# Reading a minibinder's interface with a tick lipocalin

The binder covers a stretch of β-strands on its target, together with neighbouring loops. That target is a lipocalin/cytosolic fatty-acid binding domain-containing protein from Amblyomma, and the binder is a helical miniprotein of 71 residues. Every structure and outcome here comes from computation, and none from experiment.

The target sequence: MKCLVVAVVLALGATANTDKFSKQDLKKALASSKNLWTVERNFERDDEGGPVSCVYDERVSLEDDKYQFIHHYKVGGARIQLPLYGSLEEEKGNVVLYVKRNKEDKGNQHVLRALDKEKNCFILTYKNATSNVEQCSLHVPEEIVFSEGSAGAQCTKLYDQTCTEGIRRNIYNNECRENRS

The starting binder: QSVLISEEALERIVDRVRDELEEDSGEDLDDAIEEVVDDLYDDLYRSRKIAPDLSREDLVRHVRAWFTYDQ

Modelled complex:
């Protein structure tokens, strides 16, 4: 009899596990490190020109709700550096980062789905118009990635609990430290 | 992290590619990029607006990524 009550409470707790974040929570995570690494994601993209590795966002500025960064990745032995702009918004109870190529554009909506306030790692999702799968990615502060050689257990658990579609792809390896400079 | 392409260089290439595409409605993006890069690469290299180890092919790849990346 008591087990049924516990099971109902656990089910409700599980569904609320990844919500109730503020824009300030994401800003703290973005400010927590110069570089934020995309360690795990559930997708490949044609516009990257092939399999990528060593994906990170180098913070240029974070003022008010504007996040200017350089998006880095490695593909086919080459390094790519894309200056991108983000605008943080709160929409219908979600924290959203609009990412754009030009400052004047509206941008593409990336939704904050989960955030670990201790580690400052977080999950963003993006629904591409042409994909059947919502893109899901784990962003991890450089200090964690370099000290652990991975996202670490706590951030990996965040990914596993949040990104339930598609095939997990680990796109960080220790050679990425050399490629950063 | 060292800068591979200066902001000035990227803006210059992007503007030229846009102009080329507007003037020749039949030209595809890749052809426009390659034409503009072929025209500008040596000047950008000599003026140090791009990294010394950045090849023509890598510059084309960067510019293509700028135009096509779904941010």
């Amino acid at each position: 009899m008591k087990c049924l009550v516990v099971a109902v409470v656990l089910a409700l707790g599980a569904t609320a596990n990844t919500d109730k974040f503020s824009k300030q929570d994401l800003k703290k995570a973005l400010a927590s490190s110069k570089n934020l690494w995309t360690v795990e994601r559930n997708f490949e993209r044609d516009d990257e020109g092939g399999p990528v590795s060593c994906v990170y966002d180098e913070r240029v500025s974070l003022e008010d709700d504007k996040y200017q960064f350089i998006h880095h990745y490695k593909v086919g032995g080459a390094r790519i550096q894309l200056p991108l702009y983000g605008s943080l918004e709160e929409e219908k109870g979600n924290v959203v980062l609009y990412v754009k190529r030009n400052k004047e554009d509206k941008g593409n909506q990336h939704v904050l789905r989960a955030l670990d306030k201790e580690k400052n790692c977080f999950i963003l999702t993006y629904k591409n118009a042409t994909s059947n799968v919502e893109q899901c990615s784990l962003h991890v502060p450089e200090e964690i990635v370099f000290s652990e050689g991975s996202a670490g257990a706590q951030c990996t658990k965040l990914y596993d609990q949040t990104c339930t579609e598609g095939i997990r792809r680990n796109i960080y390896n220790n050679e990425c430290r050399e490629n950063r400079s | 992290q060292s800068v591979l392409i200066s902001e000035e260089a990227l803006e210059r290439i992007v503007d030229r590619v846009r102009d080329e595409l507007e003037e020749d409605s039949g030209e595809d993006l890749d052809d426009a990029i390659e034409e503009v890069v072929d025209d500008l690469y040596d000047d950008l290299y000599r003026s140090r607006k791009i990294a010394p180890d950045l090849s023509r092919e890598d510059l084309v790849r960067h510019v293509r990524a700028w135009f096509t990346y779904d941010q």

## The two ends of the binder

Would ordering V to R at position 3 and T to R at position 68 give us a better binder? Yes, a better one is predicted, and it becomes the running best. The binder's V3 only grazes target Q81, whereas R3 packs on target I70. Binder R68 settles against target D47, which the threonine hardly reaches. Longer side chains plausibly bridge these gaps, though neither mutation can claim the credit alone.

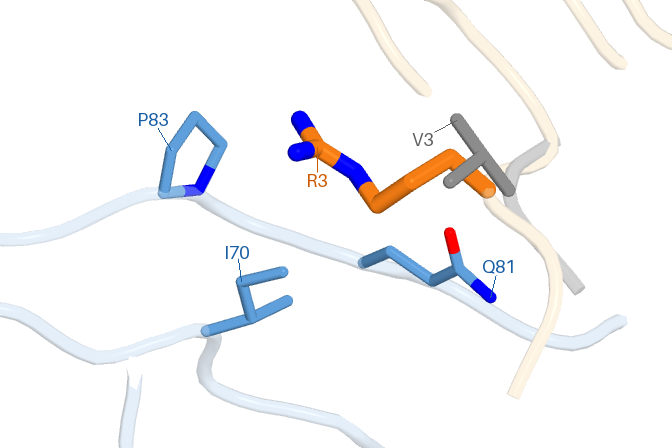
V to R at position 3 near target I70, Q81 and P83, with the old side chain gray, the new one orange and target residues blue. Each close-up shows one of several predicted models, with close polar atoms joined by dashes; only those that persist from model to model count as bonds in the text.

Could R to Y at position 61 and F to Y at position 67 cost the binder some grip? Yes, the modelled grip loosens. Binder Y61 keeps target I80 but gives up A78, while Y67 retains the backbone hydrogen bond to target R101. Binder H62 also loses its bond to the backbone of target R79, so a rigid ring at 61 may disturb its neighbour.

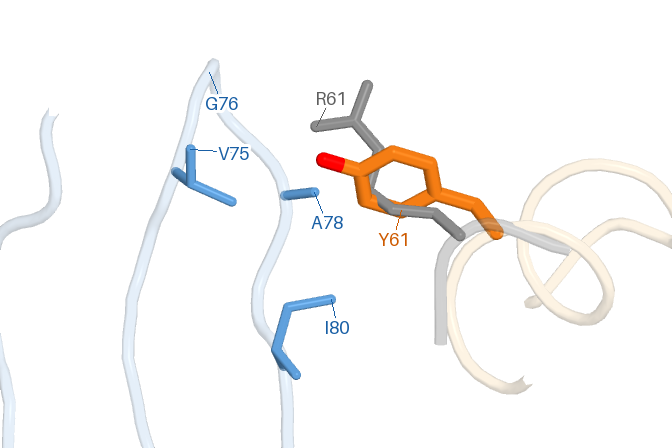
R to Y at position 61, with target V75, G76, A78 and I80.

## The strand edge and the binder's tail

Is the mutant with H to E at position 62 and Y to K at position 69 predicted to be the better binder? No, it is predicted to be far worse, with no reliable placement on the target. In the running best, H62 hydrogen-bonds to the backbone of target R79 and Q81, and Y69 lies on target L82, L84, V99 and R101. Glutamate cannot normally donate hydrogen bonds, and lysine brings charge to a largely greasy patch. Either could be responsible.

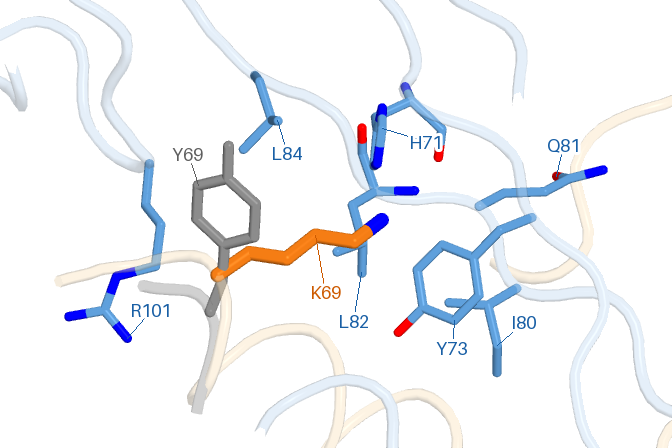
Y to K at position 69, laid onto the earlier design's pose, with target L82, L84, R101 and their neighbours.

Is L to M at position 10, with D to Q at position 70, an upgrade over the running best? No, it is a computed downgrade. Binder L10 rests on target P83, but methionine finds no lasting partner. Binder D70 forms a salt bridge with target R45 and hydrogen bonds with N108 and Y126, despite sitting near the like-charged D47. Neutral glutamine keeps only a backbone bond to D47 and packing on N108. Both sites lose contacts.

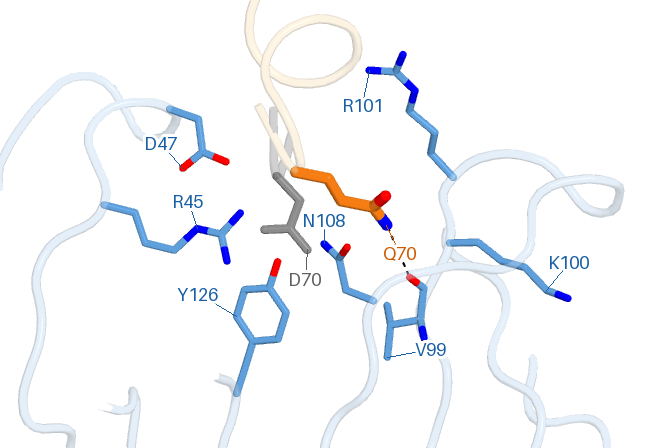
D to Q at position 70, with target residues including R45, D47, N108 and Y126.

Would we get a better binder by ordering L to Y at position 4 and D to W at position 70? No, the prediction is far worse. Binder Y4 reproduces leucine's contacts with target R79 and Q81. Binder W70 abandons the polar network for target L84, V99, K100 and R101, and binder Y69 loses V99. The tryptophan seems to compete for its neighbour's patch, making it the likelier culprit.

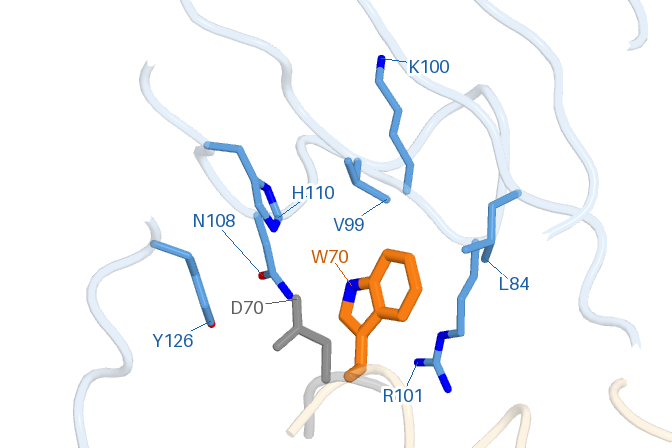
D to W at position 70, with target residues including L84, V99, K100 and R101.

## The N-terminus and the third helix

Might S to G at position 2 and H to N at position 62 weaken the grip? No, the predicted grip tightens, and this mutant is the new running best. Binder G2 brushes target Q81 as serine does. Binder N62 keeps histidine's bonds to the backbone of target R79 and Q81, and its packing on I80. A compact amide suits an exposed strand edge, but with contacts so similar, and both gains and losses elsewhere, the cause is unclear.

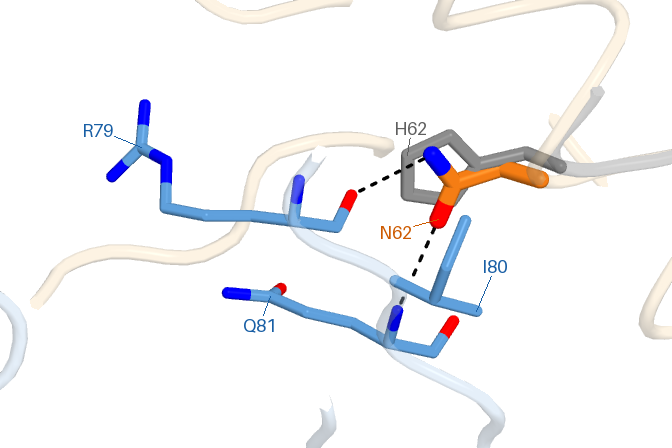
H to N at position 62, with target R79, I80 and Q81.

Does Q to M at position 1, with R to L at position 61, make the better binder? Yes, it is predicted better and takes over as the running best. Binder Q1's hydrogen bond to target R79 gives way to a faint touch on S181. Binder R61 trades a salt bridge with target E48 and a bond to V75's backbone for leucine's light contact with A78 and I80. These losses do not explain an improvement, although binder D70 does regain its links to target R45 and D47.

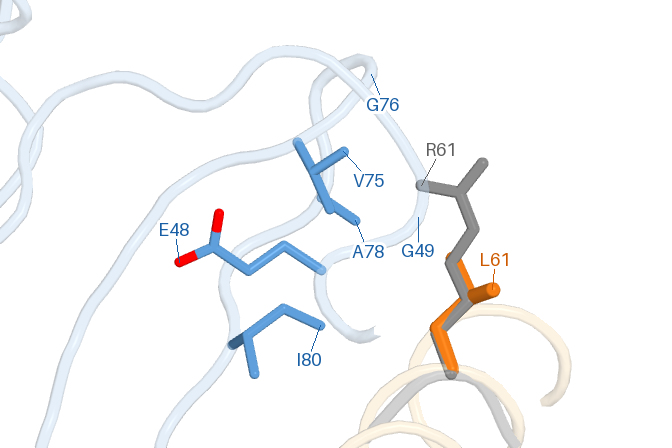
R to L at position 61, with target residues including E48, V75, A78 and I80.

## The acidic side chains and the rim

Do we upgrade the running best with D to E at both positions 58 and 70? No, the computed move is sideways, so we keep the aspartates. Binder E58 reaches target R79, adding a salt bridge and a hydrogen bond. Binder E70 preserves the salt bridge with target R45, gains a bond to N128 and loses Y126. This polar site appears to tolerate a longer acid, unless the two mutations offset each other.

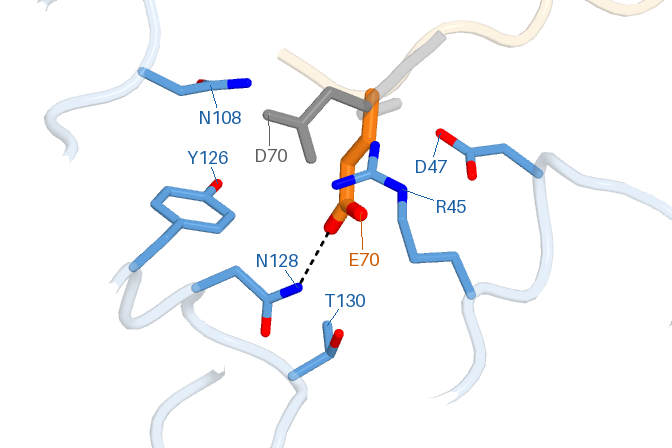
D to E at position 70, with target residues including R45, N108, Y126 and N128.

Would ordering M to L at position 1 and R to Y at position 18 get us a better binder? No, an equivalent one is expected, and the running best stays. Either residue at binder position 1 skims target S181, while position 18 shifts its glancing contact from target N102 to R101. Both look peripheral. Binder D70 also loses its salt bridge to target R45, so that pairing alone seems dispensable.

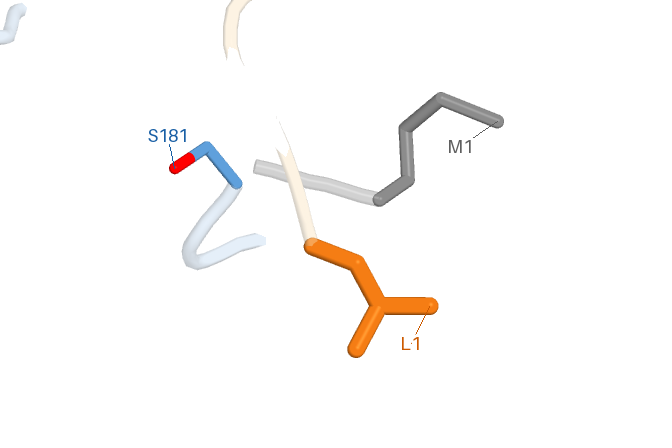
M to L at position 1, beside target S181.

## Along the target strand from A78 to Q81

Could L to M at position 61 and N to H at position 62 cost us grip? Yes, the modelled grip loosens greatly. Binder M61 packs on target A78, and H62 keeps both bonds to the strand while adding packing on Q81. Binder D53 loses its salt bridge with target R79, but the contacts hardly account for so large a drop. Histidine serves in earlier designs, so its effect may depend on its neighbours.

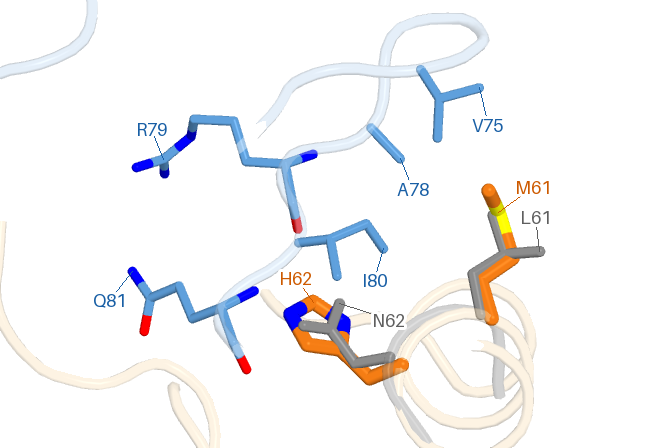
N to H at position 62 and L to M at position 61, with target V75 and A78 through Q81.

Is the mutant with D to E at position 58 and N to F at position 62 the better binder? No, it is predicted far worse. Binder E58 again pairs with target R79. Binder F62 packs on target I80 and Q81, but its ring cannot hydrogen-bond to the strand. Since E58 also appears in a mutant that holds level, suspicion falls on the phenylalanine.

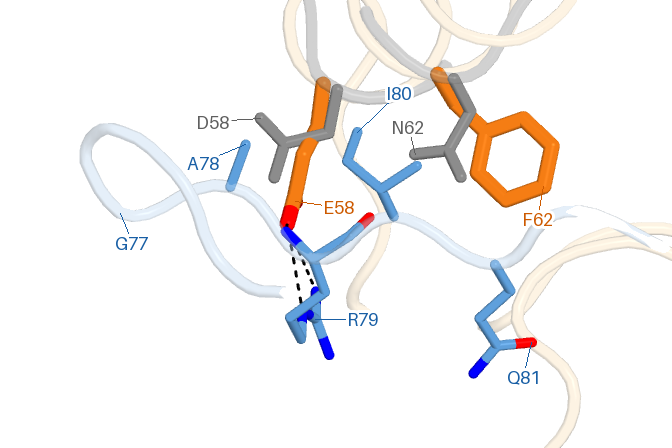
N to F at position 62 and D to E at position 58, with target G77 through Q81.

## The target's loops and adjoining strands

Is G to D at position 2, with W to Y at position 66, an upgrade? No, it is predicted to be a sideways move and is not kept. Binder D2 loses glycine's backbone bond to target Q81. Binder Y66 holds target R101 as tryptophan does, adds packing on L82 and hydrogen-bonds to N102. Either aromatic ring seems able to lie against that arginine.

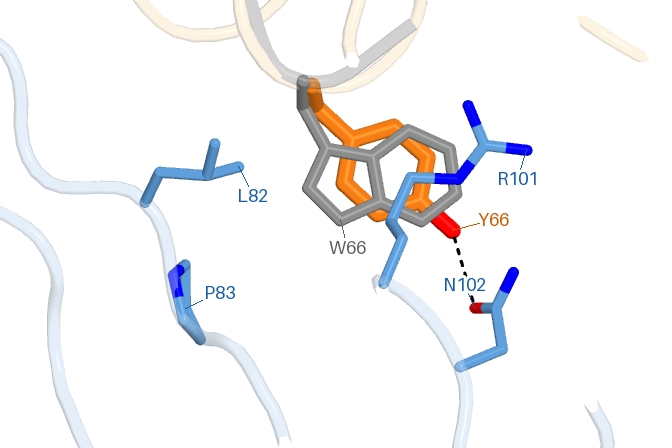
W to Y at position 66, with target L82, P83, R101 and N102.

Would an order for R to A at position 3 and D to R at position 70 bring a better binder? No, a worse one is predicted. Binder A3 no longer reaches target I70. Binder R70 still packs on target N108 and Y126 and bonds to H110, but aspartate's polar links are gone. A positive charge probably suits the vicinity of target R45 poorly, though both mutations may contribute.

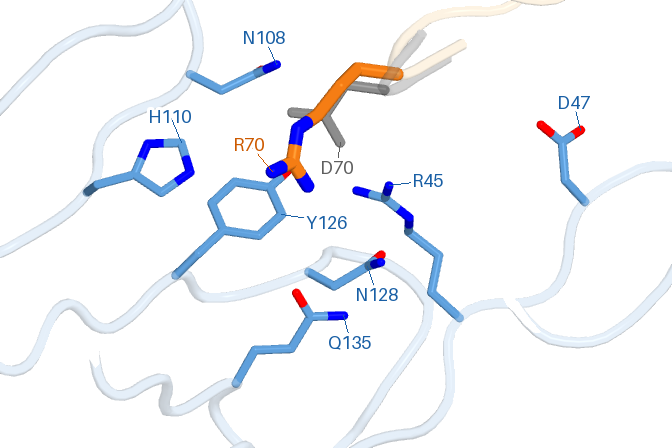
D to R at position 70, with target residues including R45, N108, H110 and Y126.

Could L to V at position 4 and N to Q at position 62 loosen the hold? Yes, the computed hold weakens. Binder V4 keeps target Q81 but loses R79, as does binder D53. Binder Q62 makes the same contacts as asparagine. Lost contact with R79 or the longer amide could be to blame, and hydrogen bonds at 62 evidently guarantee nothing.

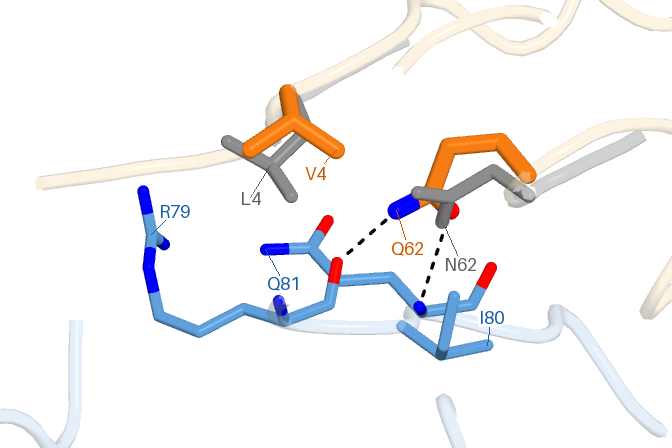
N to Q at position 62 and L to V at position 4, with target R79, I80 and Q81.

Is the mutant with M to L at position 1 and Y to F at position 69 predicted to bind better? No, it is predicted comparable, leaving the running best in place. Binder L1 now packs on target S181. Binder F69 lets go of target L82 but still covers L84, V99 and R101, suggesting that the ring matters more than the hydroxyl.

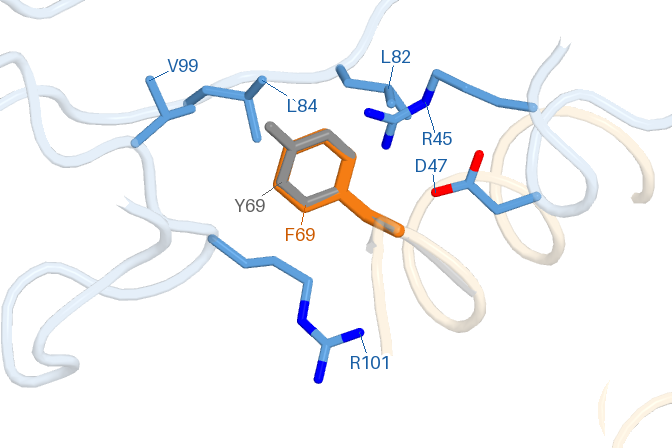
Y to F at position 69, with target residues including L82, L84, V99 and R101.

Does N to A at position 62, with D to L at position 70, upgrade the running best? No, it is a steep predicted downgrade, without a dependable pose. Binder N62 bonds to the target's strand edge, and D70 to target N108 and Y126. Neither alanine nor leucine has a side chain that can do this, so two polar anchors probably fail together.

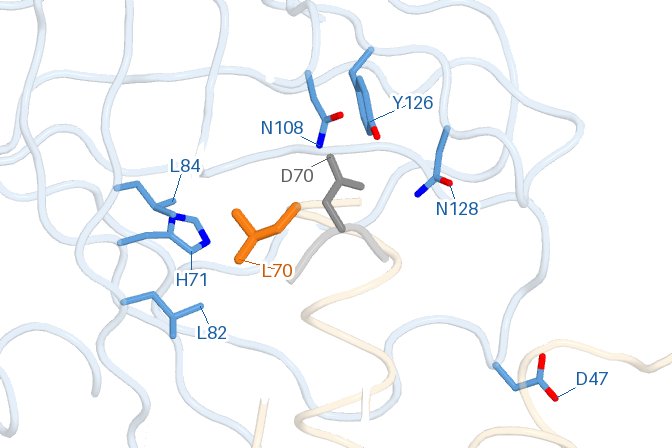
D to L at position 70, with target residues including D47, N108, Y126 and N128.

## What this surface asks of a binder

The best design overall carries M1, G2, R3, L61, N62 and R68. It is predicted to bind far better than the start, with a confidently modelled interface.

Its sequence: MGRLISEEALERIVDRVRDELEEDSGEDLDDAIEEVVDDLYDDLYRSRKIAPDLSREDLVLNVRAWFRYDQ

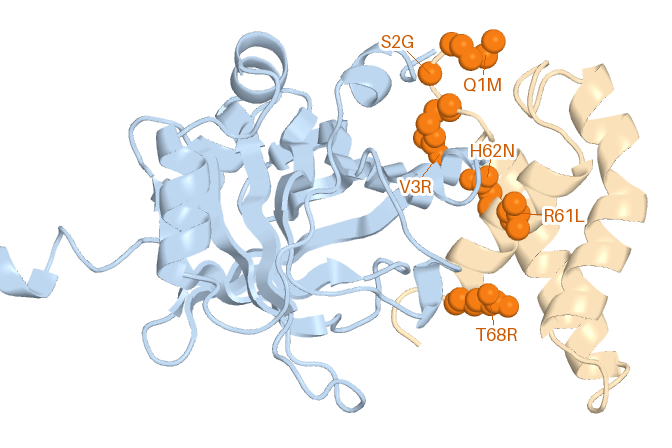
The whole final complex, with the target pale blue, the binder pale orange and side chains that differ from the start as orange spheres.

Because the mutations come in pairs, each preference is an inference. The predictions favor a compact amide at binder position 62, bonded to the backbone of target R79 and Q81, with leucine beside it at 61. They favor an acid at binder position 70, facing target R45 and N108. They also favor aromatic rings at 66, against target R101, and at 69, over target L84 and V99. Nearer the binder's N-terminus, R3, L4 and L10 supply packing on target I70, R79, Q81 and P83, while positions 1 and 18 appear forgiving.

The predictions argue against replacing N62 with a nonpolar or larger residue, putting lysine at 69, or giving up the acid at 70. Above all, they favor preserving these anchors over adding contacts around them.